The target was an RHS repeat protein from Lachnospiraceae.

Target sequence: MSYIYDENGWLQEIKGELHSKGQTTEKVLRSYTYDTFGRLVKTVTTDYKKNDQTKTITYTYDNVGNRLKEDDGTTTTSYTYNGLDQLKTSTKKKELR

Starting minibinder sequence: QPPFSPDDEILLQALIHAAALGNKRSVSMLIREGLPLSPRFRQRLVRIVERRGVRALRRFFRRAMRRASRAERRALRRIRRALKRAFRKLAQ

Folding the sequences together gives this model.
Amino acid sequence: MSYIYDENGWLQEIKGELHSKGQTTEKVLRSYTYDTFGRLVKTVTTDYKKNDQTKTITYTYDNVGNRLKEDDGTTTTSYTYNGLDQLKTSTKKKELR
Amino acid sequence: QPPFSPDDEILLQALIHAAALGNKRSVSMLIREGLPLSPRFRQRLVRIVERRGVRALRRFFRRAMRRASRAERRALRRIRRALKRAFRKLAQ
């Protein structure tokens, strides 16, 4: 596996080797997108065993950098924090339609 | 309900690579996003890395196991074992 970091040292990509028809290719298994403050805002995961199906997770934050939500398109996970920025609750809501 | 999926193994290998480089920011991201631990434990690990650096995780794993569930202990042992090589490289 190989790992691509951006100029600020943030992990951008994880690449793996795939063997197909006697050839070895390198494919992106995961990619990460950050905002200008270095906070993770998007993860894309590729499952090459499922016809290169991708899964995208997005993230939101409060004004001090605490993560508020994670959304994978089906399930939203929401977080609350106490006055010391310590995780208080974690709640999952699955879309049932 | 395995503690480590193929995706978890990919992230664990990335975590080892980032930890061996002392890349504090990438280690924090990988812990938060990739470890098969409760959100509470992931947040605690991230805070340790951010405040004290990657090497400080070594002491925390020992303490974390005392308060972890049986499933969490199994995951923590796997992660600790995987990072053992990275911690040795940081000692050099």

All structures and binding changes described here were computed, not measured in the lab.

## Mutant 1

As a result of L11E, A14W and P39I, predicted affinity fell sharply from the starting design, the first baseline. The mutant had no reliable pose, leaving only the old contacts to interpret. Binder L11 had rested against target R30, A14 against target Y3 and I14, and P39, in helix 3, against target Y79 and S90. Tryptophan may have been too large for a site that suited alanine, though it was not tested alone.

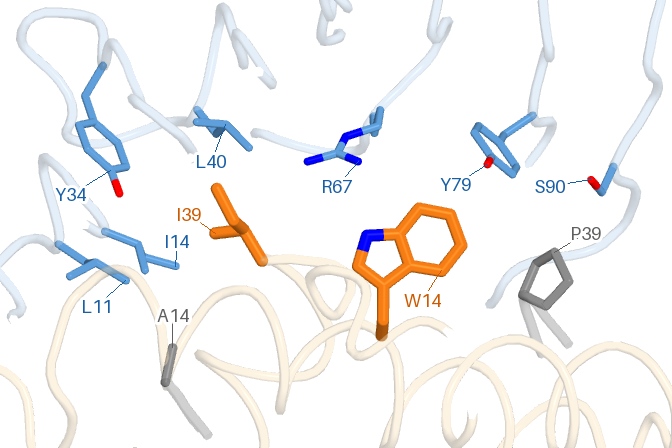
A14W and P39I overlaid on the baseline pose near target I14, Y79 and S90, with old side chains gray, new ones orange and target residues blue. The close-ups each come from a single predicted structure, whose polar contacts are dashed; the text follows the consensus of the predictions, so the two can differ.

## Mutant 2

L21Y, N23Y and M29Y together appeared highly detrimental to predicted binding, and no convincing complex emerged. Binder L21 had touched target Y5, and N23 had hydrogen-bonded to the target G9 backbone. M29, in helix 2, had nestled among target L11, Y32 and L40, a hydrophobic patch that plausibly accommodated flexible methionine better than a rigid ring.

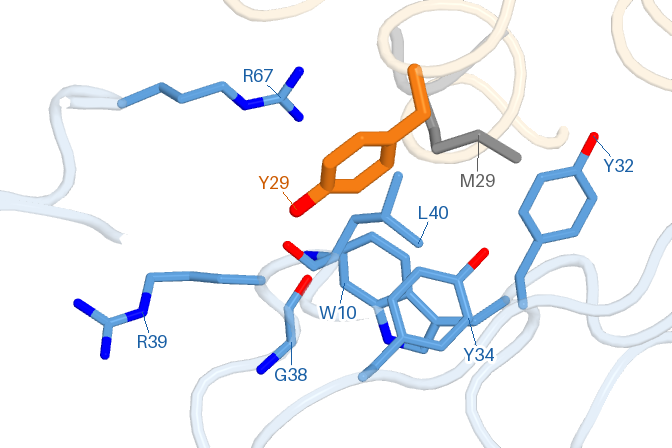
M29Y overlaid on the baseline pose near target Y32, Y34 and L40.

## Mutant 3

L30D, R40A and R42E rendered the binder much less potent in the prediction, with its placement uncertain. Binder L30 had leaned on target L11, whereas R40 and R42 had only grazed target L87 and Y79. Aspartate beside a leucine may have been costly, since a charge shielded from water needs a partner.

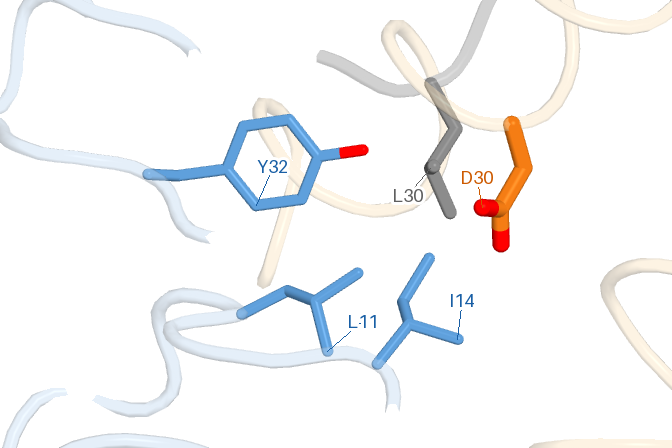
L30D overlaid on the baseline pose near target L11, I14 and Y32.

## Mutant 4

With I10E, N23L and R32Y, much of the predicted affinity was lost, along with any dependable pose. Binder I10, in helix 1, had lain against target M1 and I14, greasy neighbors ill suited to glutamate. Leucine could not reproduce the side-chain hydrogen bonding of N23. R32Y removed a positive charge from beside target R67, but any benefit was invisible in this combination.

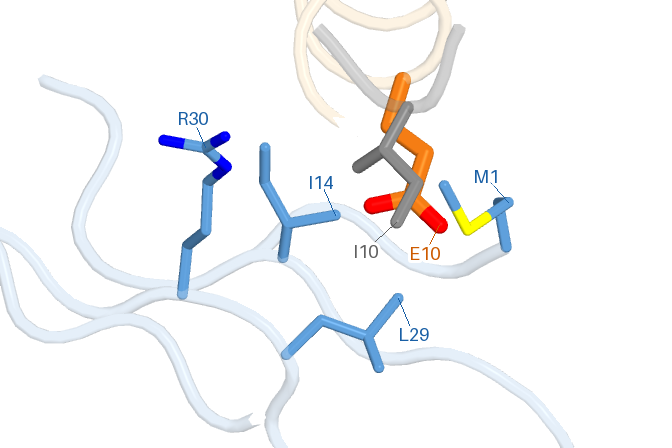
I10E with target M1, I14, L29 and R30.

## Mutant 5

Q13R, L30Q and R47Q looked strongly detrimental to modelled binding, and the mutant could not be placed with confidence. Binder Q13 had contacted target M1, while R47 had merely brushed target L84, D85 and Q86. As in mutant 3, a polar residue replaced binder L30 next to target L11, suggesting a need for hydrophobic character there.

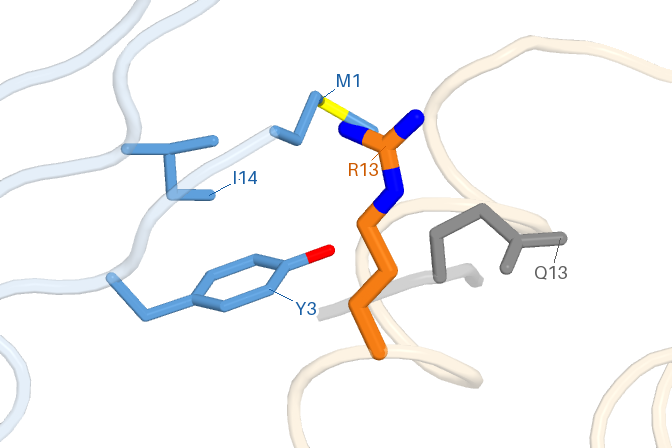
Q13R overlaid on the baseline pose near target M1, Y3 and I14.

## Mutant 6

Q13E, R25K and R40K made the binder more potent in the prediction, and this mutant became the baseline. Binder E13 kept the contact with target M1. K25 still lay against target W10 and now also reached G38, while K40 settled onto target L87, which arginine had only skimmed. The unchanged binder R47 came to rest on target D85. Lysine's slimmer tip may have let its hydrocarbon chain fit these surfaces more closely, although the changes shared the credit.

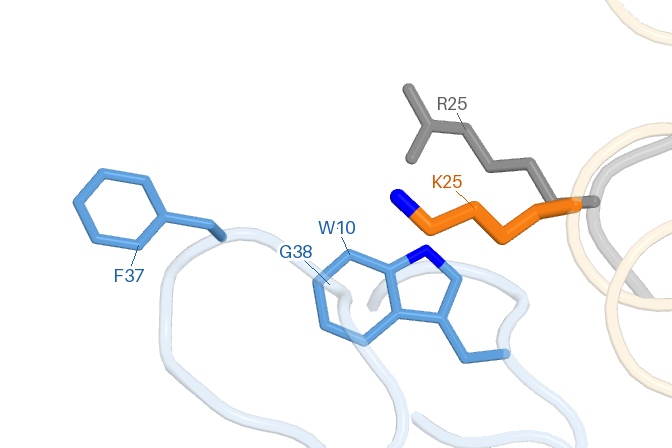
R25K with target W10, F37 and G38.

## Mutant 7

As a result of D7Q, S26T and R32D, predicted affinity was gained, and all were carried forward. Binder R32 had sat near the like-charged target R67; D32 formed a salt bridge and a backbone hydrogen bond with it. Turning repulsion into attraction was an appealing explanation, though not an isolated one.

Binder Q7 traded the old salt bridge with target R30 for a hydrogen bond and touched target T45. T26 exchanged serine's hydrogen bonds to the target G9 and L11 backbone for packing against L11. Elsewhere, binder E33 gained a salt bridge to target R30 and contact with Y32, and binder I10 also reached R30. Binder A14 lost its packing against target I14, as did H17 and L21 against target Y5.

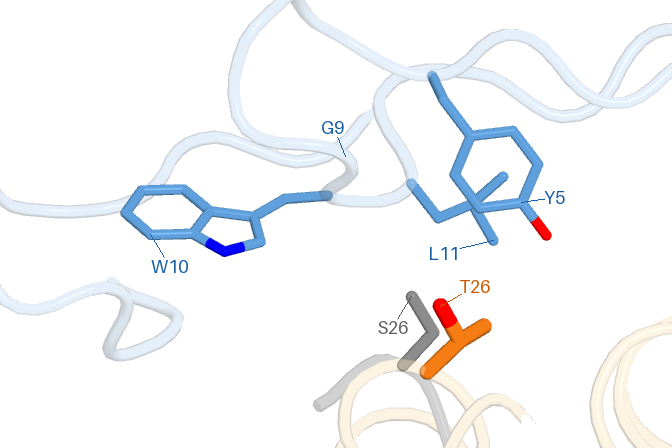
S26T with target G9, W10 and L11.

## Mutant 8

L11V and G53D appeared beneficial to predicted binding, giving a new baseline. Binder V11 touched target R30 as leucine had, and loop position 53 had no lasting target contact before or after. Binder A14 regained target I14, and H17 and L21 again packed against target Y5. The shorter valine may have let helix 1 sit closer, but an indirect effect of D53 could not be excluded.

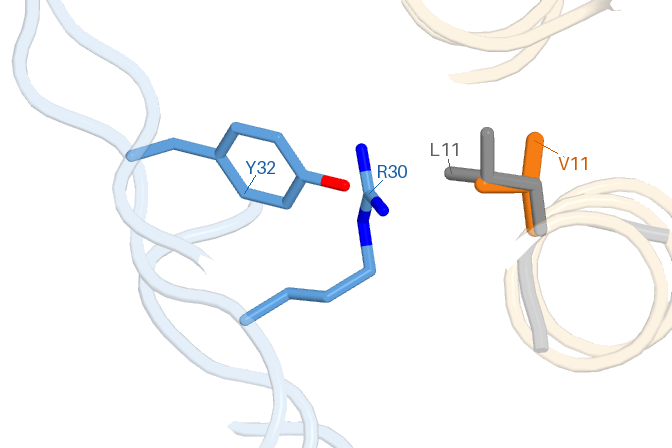
L11V with target R30 and Y32.

## Mutant 9

E33K and R42H left the binder far less potent in the prediction, without a trustworthy pose. In the baseline, binder E33 formed a salt bridge with target R30, hydrogen-bonded to Y32 and packed against Y32 and L40. Binder R42 by now paired with target E70 and hydrogen-bonded to Y79. Lysine put a positive charge near an arginine, and histidine was shorter than arginine and mostly neutral, so both salt bridges were probably forfeited.

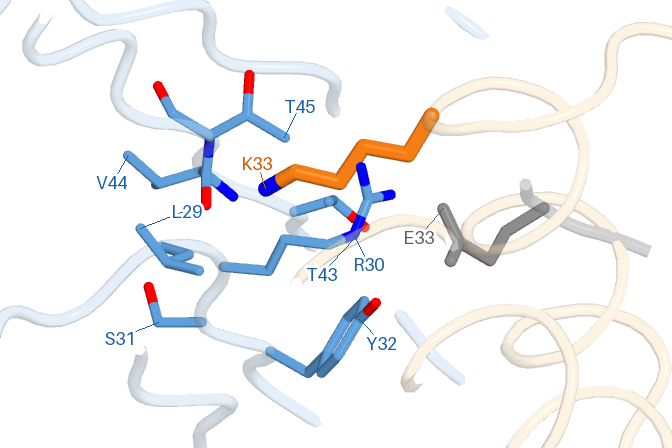
E33K overlaid on the baseline pose near target R30, Y32 and T43.

## Mutant 10

Following L30W, E33A and Q43E, computed affinity dropped steeply and the binding mode was unresolved. Alanine could not supply the polar contacts of binder E33, and tryptophan may have crowded target L11, suggesting that hydrophobicity alone was insufficient at position 30. Binder Q43 had hydrogen-bonded to the backbone of target D85 and L87; glutamate lacked its amide donor and brought a like charge toward D85.

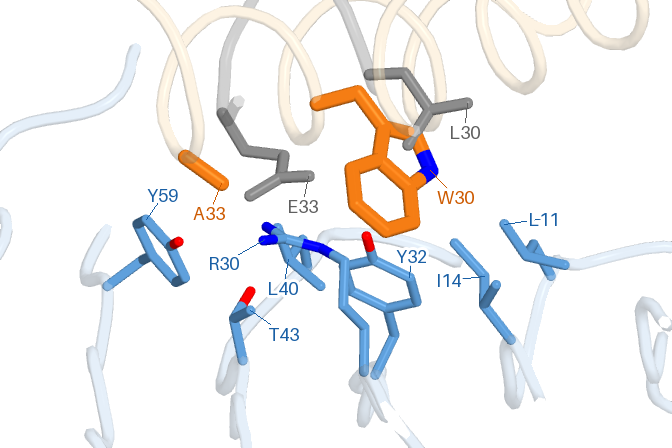
E33A and L30W overlaid on the baseline pose near target L11, R30, Y32 and L40.

## Mutant 11

Q7N, E33F and R42E appeared very detrimental to predicted binding, yielding no credible complex. Asparagine shortened the side chain with which binder Q7 had reached target R30 and T45. Phenylalanine at binder position 33 offered packing but no charge for target R30, and glutamate at position 42 would have faced the like-charged target E70.

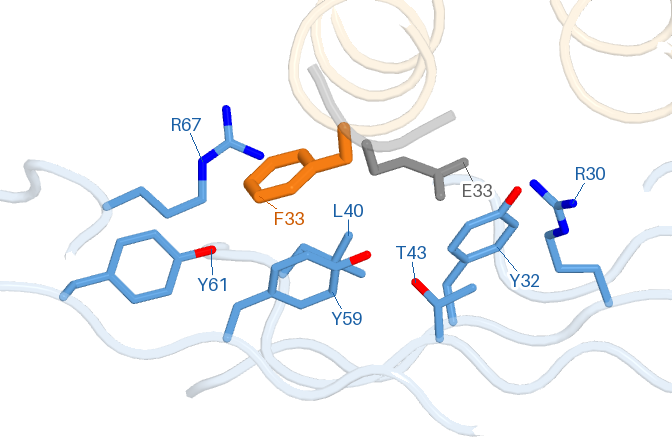
E33F with target R30, Y32, L40 and Y59.

## Mutant 12

L21A, S28M and A86L rendered the binder more potent in the model, and the mutant took over as baseline. The contacts did not explain this. Binder A21 gave up leucine's contact with target Y5, and positions 28 and 86 had no persistent target contact before or after. Binder H17 also lost its hold on Y5, and N23 its hydrogen bond to the target G9 backbone, so those interactions seemed dispensable. Methionine and alanine both favor helices, and a better-organized binder was one possible reason.

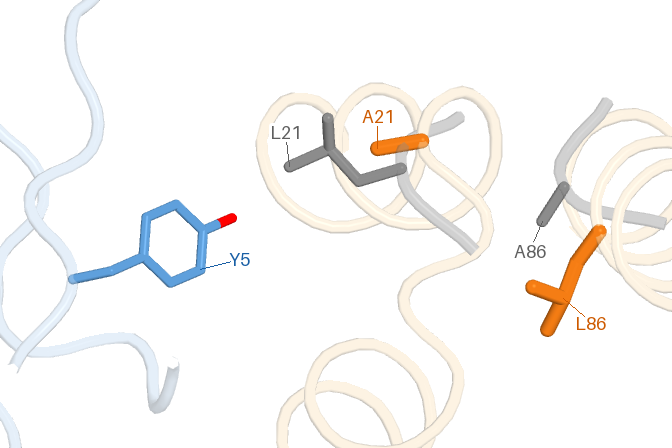
L21A and A86L, shown with target Y5.

## Mutant 13

As a result of E33Q, P39N and R47Y, predicted affinity was greatly reduced. Binder Q33 hydrogen-bonded to target R30, T43 and Y59 and still touched Y32, but the salt bridge and the L40 contact were gone. N39 kept proline's packing against target Y79 and added a hydrogen bond. Y47 disengaged, losing arginine's bond to the target D85 backbone. Backbone hydrogen bonds from binder D32 to target R67 and from Q43 to target L87 also disappeared. The new bonds evidently did not compensate, and the charge at position 33 may have mattered more than its shape.

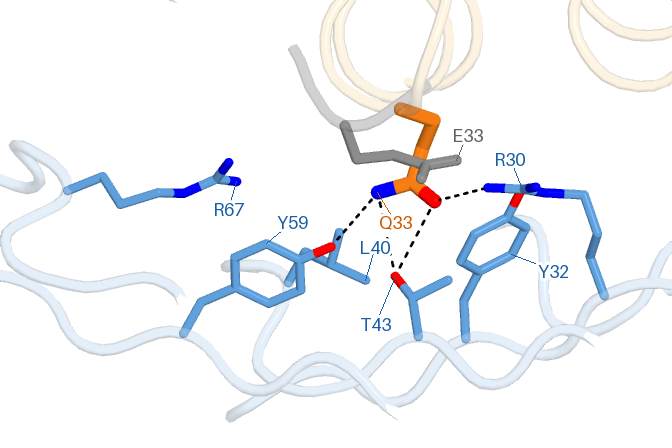
E33Q with target R30, Y32, T43 and Y59.

## Mutant 14

A14V, K25N and K40Y seemed severely detrimental to modelled binding. Binder V14 retained target Y3 and I14, but nearby I10 lost target M1, I14 and L29, as though the added bulk had displaced that end of helix 1. N25, perhaps too short, lost lysine's packing against target W10 and G38 and its bond to the G38 backbone. Y40 stayed on target L87 and bonded to the K88 backbone, and binder H17 regained its hydrogen bond to target Y5, without rescuing the mutant.

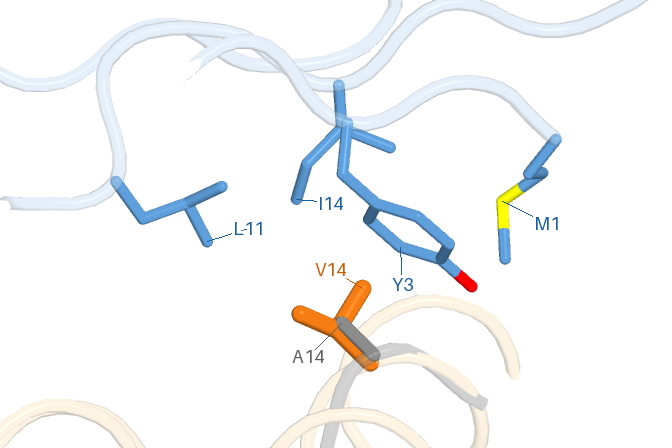
A14V with target M1, Y3, L11 and I14.

## Mutant 15

I10M and L30V made the binder much less potent in the prediction, and no firm pose was found. Binder I10 had fitted among target M1, I14, L29 and R30, where its branched shape may have mattered. L30 by then only brushed target L11 and Y32, so its importance may have lain partly in supporting helix 2. Both changes were conservative, and the contacts did not readily account for so large a loss.

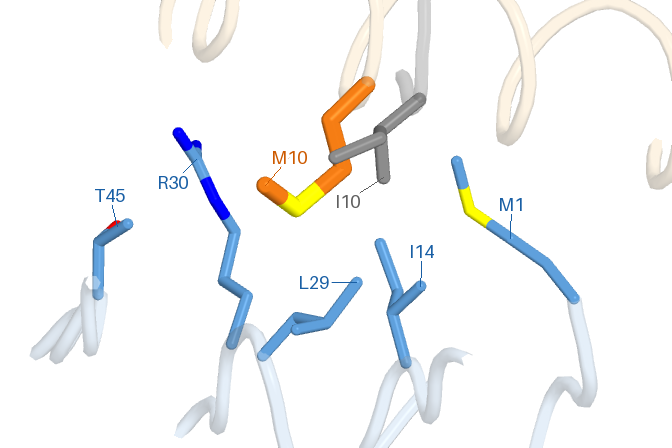
I10M with target M1, I14, L29 and R30.

## Mutant 16

With Q7H, E13V and E33H, predicted affinity fell heavily and the pose became unreliable. Binder Q7 had hydrogen-bonded to target R30 and the T46 backbone while touching T45, an arrangement histidine might not reproduce. E13 had rested on target M1. Histidine at binder position 33 again removed the negative partner of target R30; every mutant lacking E33 fared badly, though each carried other changes.

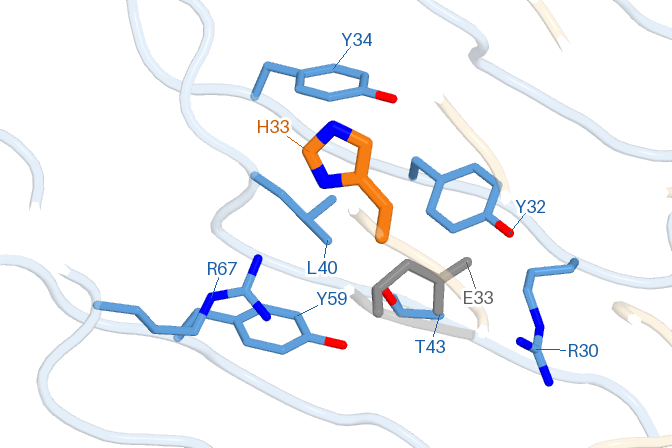
E33H with target R30, Y32, L40 and Y59.

## What the predictions favored

The best design was mutant 12, which combined the changes of mutants 6, 7, 8 and 12. It had a confidently modelled interface and was predicted to bind far better than the starting design.

Final sequence: QPPFSPQDEIVLEALIHAAAAGNKKTVMMLIDEGLPLSPKFRQRLVRIVERRDVRALRRFFRRAMRRASRAERRALRRIRRALKRLFRKLAQ

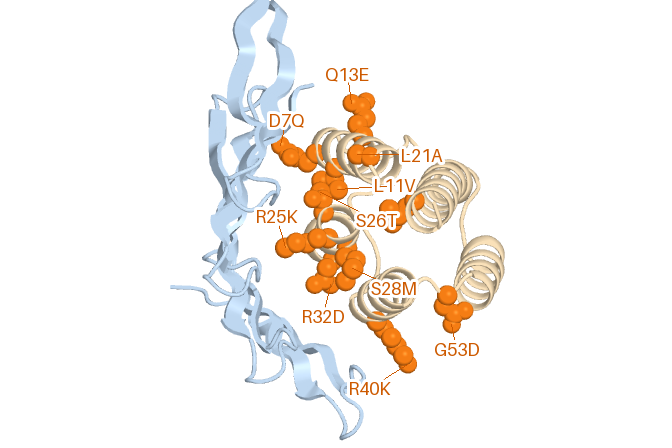
The final complex, with the target pale blue, the binder pale orange and side chains that differ from the start as orange spheres.

Because changes always came in groups, the preferences at individual positions remained inferences. The predictions favored complementary charges: binder E33 for target R30, D32 for target R67 and R42 for target E70. They also favored closely fitted nonpolar contacts, with branched I10 against target M1, I14 and L29, small A14 against target Y3 and I14, V11 against target R30, and flexible M29 against target L11, Y32 and L40. Binder T26 and L30 bordered target L11, and P39 rested on target Y79.

Around these, long polar side chains were preferred: binder Q7 reaching target R30 and T46, E13 on target M1, K25 on target W10 and G38, K40 on target L87, and Q43 and R47 bonding to the target backbone at L87 and D85. Contact with target Y5 appeared optional. The predictions argued against removing or reversing the paired charges, enlarging A14, shortening K25, putting a ring at position 29, or replacing I10 or L30, even with other hydrophobic residues.